# Reading a minibinder's interface, one mutation at a time

The starting design is a 76-residue minibinder, modelled against a stress-response A/B barrel domain-containing protein from Talaromyces sect. Islandici.

Starting design: MRFEKLRQAKSNEEIERAARELLRDMGFTPEEADSIKFMEFGDDEESRKDQKRYVENLFKNNPEDIAEIAERKRQQ

Target: MPIYHIVLFKLKEGAASEDKLKELATQAKGLIGTVPGLISLEANKPLASTAAAAQGYNAGLVAVLENEEALAGYTEKANNPTATKWREELVTESLVYDLVA

The binder lies along the target helix that includes D19 through L31, and along the loop that follows it. A binder loop sets M39 and F41 against target L31. On the binder's fourth helix, Y54 and N57 hydrogen-bond to the target backbone, while D50 forms a salt bridge with target K77. The fifth helix covers target T26 and pairs charges with target D19, K22 and E23.

However plausible they look, all the structures and binding effects here are computed, not measured. Each design is compared with the baseline, meaning the best design so far.

## The binder's loops and fifth helix

Can the N62F design out-bind the starting design?

Prediction: Yes, it can. In the loop between the binder's fourth and fifth helices, asparagine only grazes target K29, whereas phenylalanine rests against it. Lysine has a long hydrocarbon stem beneath its charge, which probably suits an aromatic ring. Binder E40 also gains a backbone hydrogen bond to target T82. N62F joins the baseline.

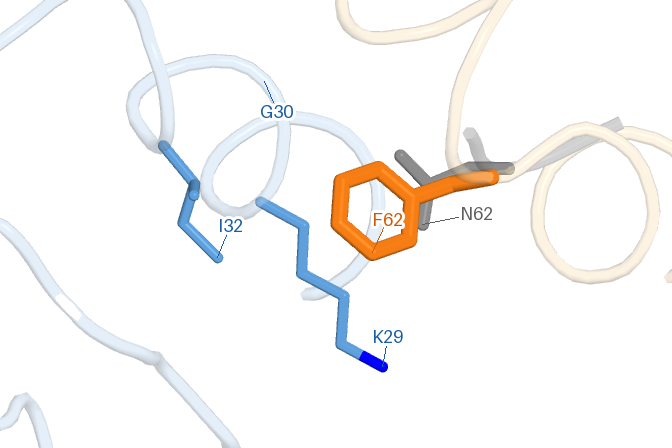
N62F beside target K29, G30 and I32, with the old side chain in gray, the new one in orange and target residues in blue. Throughout, dashed lines are the polar contacts of just the one model drawn; a bond that most other predictions lack is treated as absent in the text.

Does F38Y weaken or strengthen the association with the target?

Prediction: It does neither. With or without the hydroxyl, this loop ring just brushes target Q27 and T82. Binder L58 loses contact with target Q27 at no evident cost, and the baseline keeps F38.

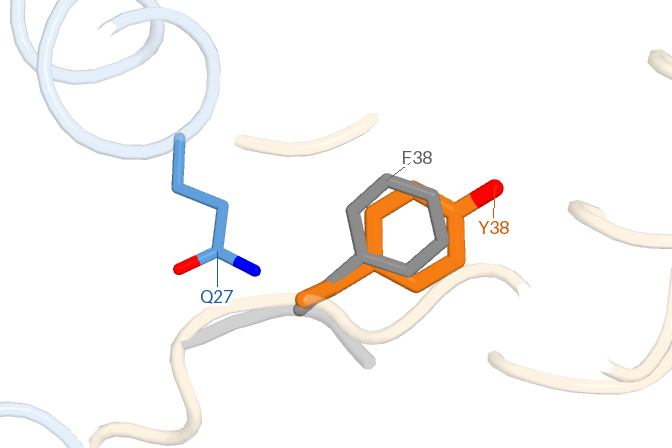
F38Y near target Q27.

Would dropping D65E from the panel mean missing a better binder?

Prediction: No, it binds about the same. On the fifth helix, aspartate touches target T26 and forms salt bridges with target K22 and K29. The longer glutamate keeps only the T26 contact. Those bridges may be worth little, as is common where water competes for charges. D65 stays.

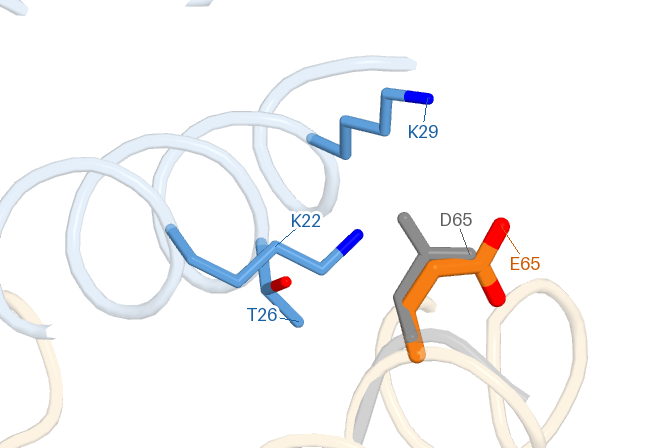
D65E with target K22, T26 and K29.

Does the F41L design bind more tightly or more loosely than the baseline?

Prediction: Neither; it binds about as well. The loop phenylalanine nestles against target L31, K77 and N80, while the smaller leucine only skims these and T34. A full ring appears dispensable when the replacement is also nonpolar. The baseline retains F41.

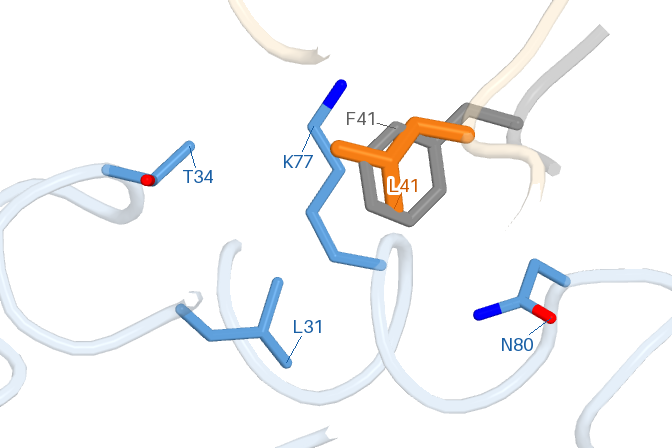
F41L among target L31, T34, K77 and N80.

Does K37M push affinity up or down?

Prediction: Neither direction, it seems. This loop residue hydrogen-bonds to target Q27 through the backbone, and the bond survives the swap to uncharged methionine. Binder L58 loses its contact with target Q27. The mutation is not kept.

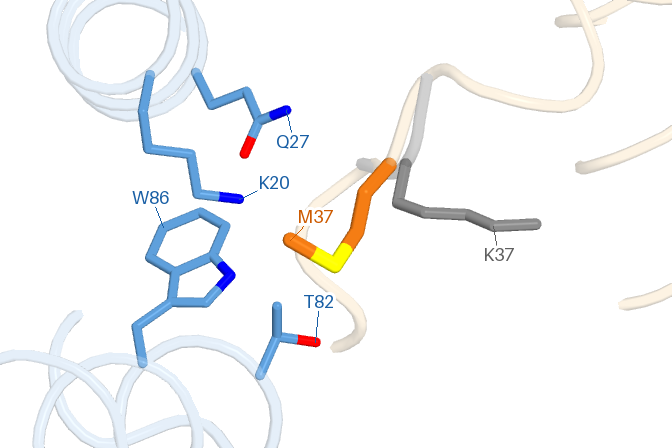
K37M with target K20, Q27, T82 and W86.

Can the I66S design out-bind the baseline?

Prediction: No, it falls far short. This fifth-helix isoleucine hardly reaches target T26, and the serine design cannot be placed reliably on the target, so contacts do not explain the loss. One possibility is that isoleucine supports the binder's own fold in a way that small, polar serine cannot. I66 stays.

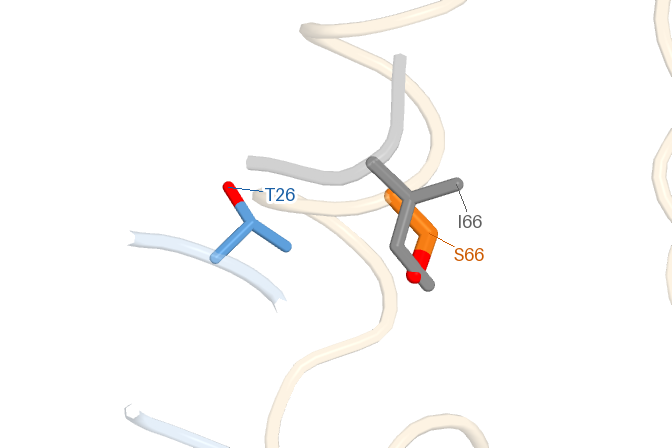
I66S near target T26.

Does F38W loosen or tighten the association?

Prediction: It does neither. Tryptophan makes the same glancing contacts with target Q27 and T82 as phenylalanine, and binder L58 again parts from Q27. Three aromatic side chains now fare alike, suggesting that this loop position offers little extra target surface to cover. F38 remains.

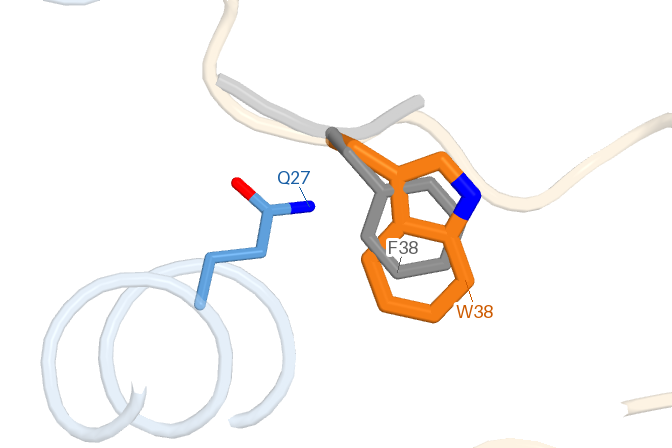
F38W near target Q27.

Would passing over F62E mean missing a better binder?

Prediction: No, binding declines. Glutamate still lies against target K29, as the loop phenylalanine does, but forms no salt bridge with it. Binder N57 gains contact with target G30, while binder E68 loses contact with target K22. Since phenylalanine beats both asparagine and glutamate, nonpolar surface seems more useful here than an opposite charge. F62 stays.

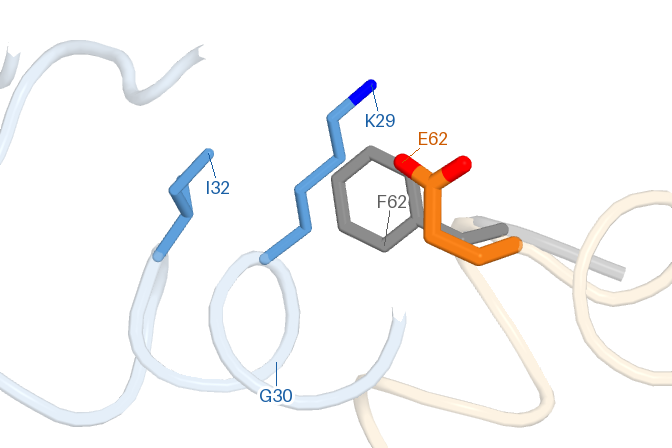
F62E beside target K29, G30 and I32.

## The fourth helix, the first helix and the loop around M39

Does the R53T design hold the target more tightly or more loosely?

Prediction: Neither; it holds about as well. Arginine and threonine both lean on target T34 from the fourth helix, so the contact apparently needs neither length nor positive charge. The baseline keeps R53.

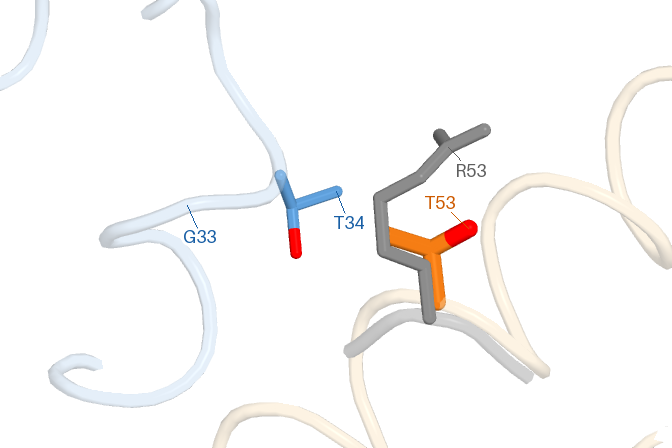
R53T next to target G33 and T34.

Does Q8R move affinity up or down?

Prediction: Neither direction. Position 8 is on the binder's first helix, where neither glutamine nor arginine makes lasting contact with the target. The added charge is probably too remote to matter, and it is not carried forward.

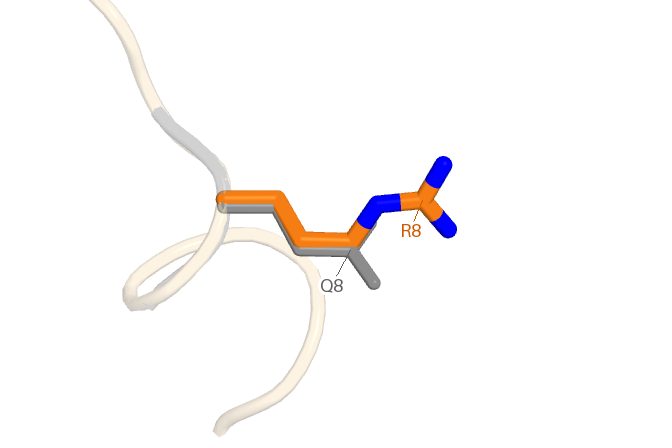
Q8R, with no target residue close enough to be drawn.

Can the E40Q design out-bind the baseline?

Prediction: No, it ties. The loop glutamate has a backbone hydrogen bond to target T82, whereas neutral glutamine only flits past target N80, P81 and T82. Neither the charge nor that bond looks essential. E40 stays.

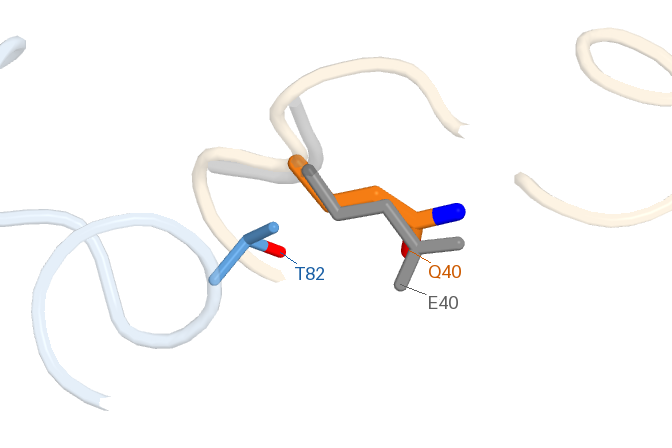
E40Q beside target T82.

Does L58Y weaken or strengthen the association?

Prediction: It strengthens it. From the fourth helix, leucine meets target T26, Q27 and G30. Tyrosine meets T26 and Q27, and binder D65 gains contact with target K22. The contacts alone do not explain the gain, though a longer side chain with a polar tip may suit this partly polar patch. L58Y joins N62F in the baseline.

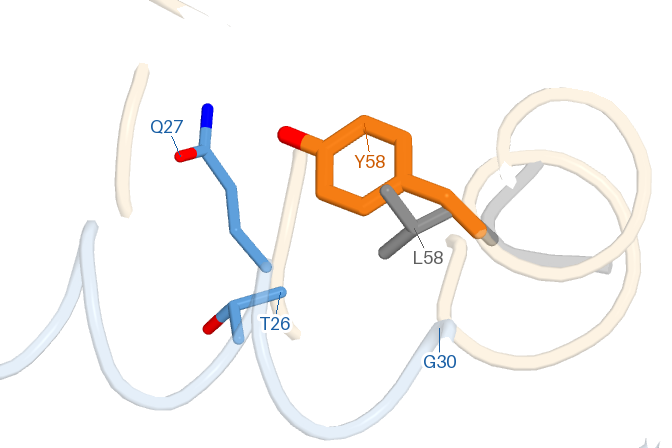
L58Y with target T26, Q27 and G30.

Would leaving out E40K mean missing a better binder?

Prediction: No, it binds about the same. Lysine preserves the loop's backbone hydrogen bond to target T82, and binder I36 picks up a contact with target E23. Negative, neutral and positive side chains all fare alike at position 40, which argues against a role for its charge. The baseline is unchanged.

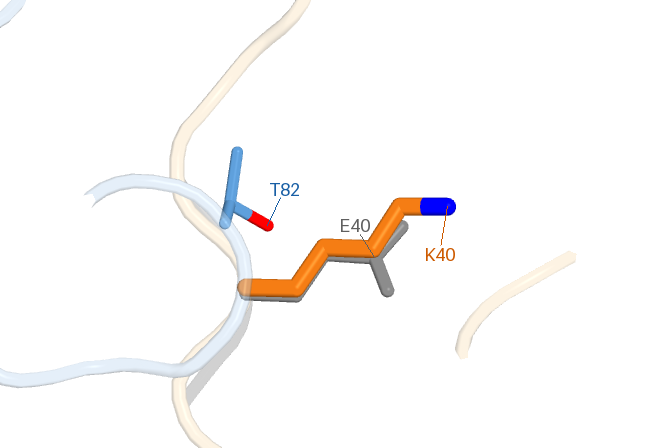
E40K beside target T82.

Does the F41Y design bind more tightly or more loosely than the baseline?

Prediction: Far more loosely. Tyrosine keeps this loop position's contacts with target K77 and N80 but loses L31. Binder D50 no longer rests against target K77, and binder Y54 loses a backbone hydrogen bond to target T34, although binder I36 gains contact with target E23.

Leucine has little contact with target L31 and still ties, so reduced packing is unlikely to be the whole story. More plausibly, the added hydroxyl is too bulky or polar for this spot and disturbs its neighbours. F41 stays.

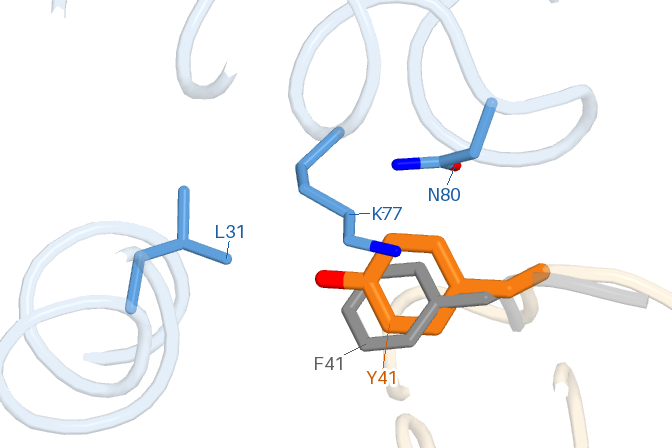
F41Y among target L31, K77 and N80.

With Y58 now in the binder, does R53T push affinity up or down?

Prediction: Neither direction, it seems. Threonine again takes over arginine's contact with target T34, and R53 is retained. Binder Y54 loses its backbone hydrogen bond to T34 here too, suggesting that this loss alone does not account for the F41Y result.

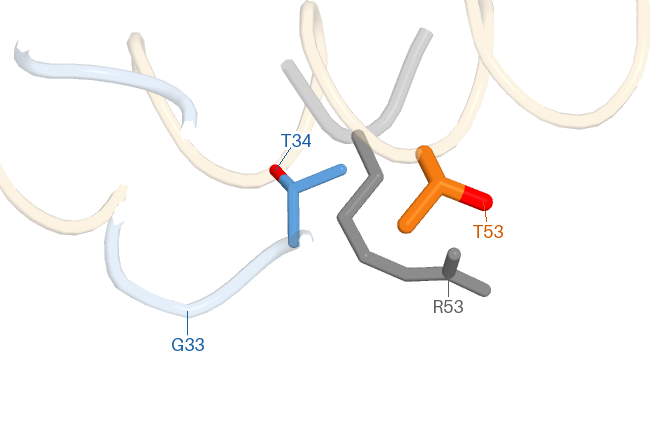
R53T next to target G33 and T34.

## Across the target's helix and its adjoining loop

Can the Y58K design out-bind the baseline?

Prediction: No, it ties. Tyrosine lies against target T26 and Q27, while lysine hydrogen-bonds to the T26 backbone and touches target G30. Binder M39 trades target W86 for Q27, binder N57 and F62 both engage G30, and binder F41 lets go of target K77 and N80. These changes may cancel out. Lysine also shares tyrosine's long reach and polar tip, so the ring may be optional. Y58 stays.

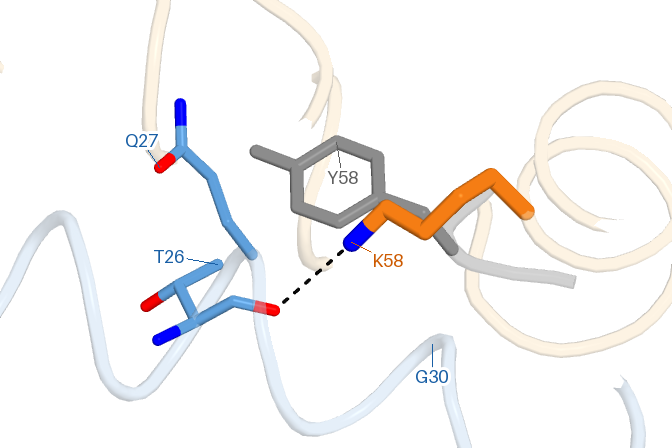
Y58K with target T26, Q27 and G30.

Does D50W weaken or strengthen the association?

Prediction: It strengthens it. The fourth-helix aspartate touches target K77 and forms a salt bridge with it. Tryptophan gives up the bridge, keeps the contact and extends to T34 and P36 in the target loop. Proline rings often pair well with aromatic faces, and the broader coverage probably outweighs the lost charge pair.

The surroundings shift too. Binder N57 and Y58 gain hydrogen bonds to the backbone of target G30 and T26, respectively, and binder M39 trades target W86 for Q27. Binder F41 loses target N80, and binder Y54 loses target L31. D50W enters the baseline.

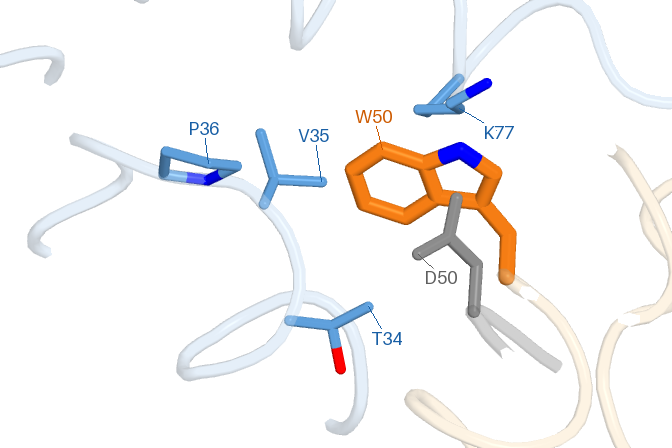
D50W with target T34, V35, P36 and K77.

Would skipping K37R mean missing a better binder?

Prediction: No, it binds about the same. Arginine keeps the loop's backbone hydrogen bond to target Q27, as lysine and methionine do. That fits a position where the main chain does the work. K37 remains.

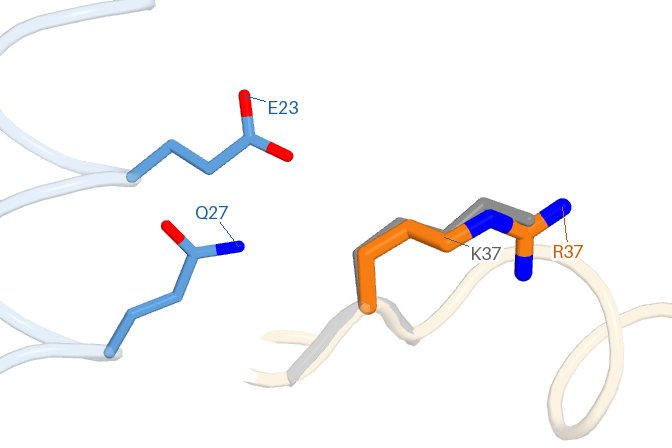
K37R near target E23 and Q27.

Does the Y58H design bind more tightly or more loosely than the baseline?

Prediction: Far more loosely. Histidine still meets target Q27 and G30, but loses both tyrosine's packing against target T26 and its hydrogen bond to that residue's backbone. Binder W50 slips from target P36 to V35 and binder R53 leaves target T34, while binder F41 and Y54 regain target N80 and L31, respectively.

Histidine is polar but shorter than tyrosine or lysine, and it is the only residue tried here that fails to engage target T26. Insufficient reach is therefore a reasonable guess. Y58 stays.

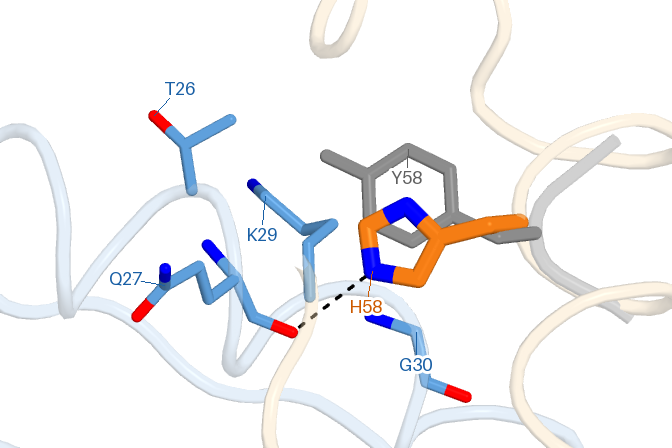
Y58H with target T26, Q27, K29 and G30.

## The interface as a whole

The best design is D50W/L58Y/N62F. It is predicted to bind far better than the starting design, and its interface is modelled with confidence.

Final design: MRFEKLRQAKSNEEIERAARELLRDMGFTPEEADSIKFMEFGDDEESRKWQKRYVENYFKNFPEDIAEIAERKRQQ

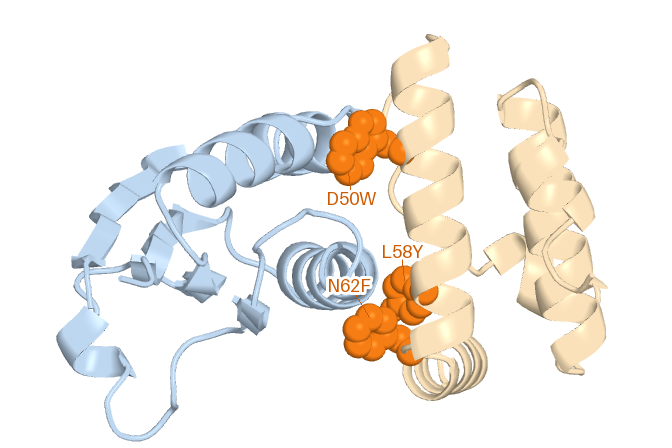
The final complex, with the target in pale blue, the binder in pale orange and the side chains that differ from the start as orange spheres.

The predictions favor broad side chains along the target surface from T26 to P36. That means tryptophan at binder position 50, spanning target T34, P36 and K77, and phenylalanine at 62, covering target K29, G30 and I32. At both positions, an aromatic ring does better beside a target lysine than an acidic residue does. Binder position 58 seems to want a long, polar-tipped side chain that reaches target T26: tyrosine serves, and lysine matches it in the one baseline where it is tried.

Binder M39 and F41 supply nonpolar contact with target L31, while binder Y54 and N57 hydrogen-bond to the target backbone. Of these four, only position 41 is varied, and it accepts phenylalanine or leucine. The substitutions tried at binder positions 8, 37, 38, 40, 53 and 65 make little predicted difference.

The predictions count against glutamate at binder position 62, and heavily against tyrosine at 41, histidine at 58 and serine at 66. They favor keeping that last position as isoleucine, even though it scarcely meets the target.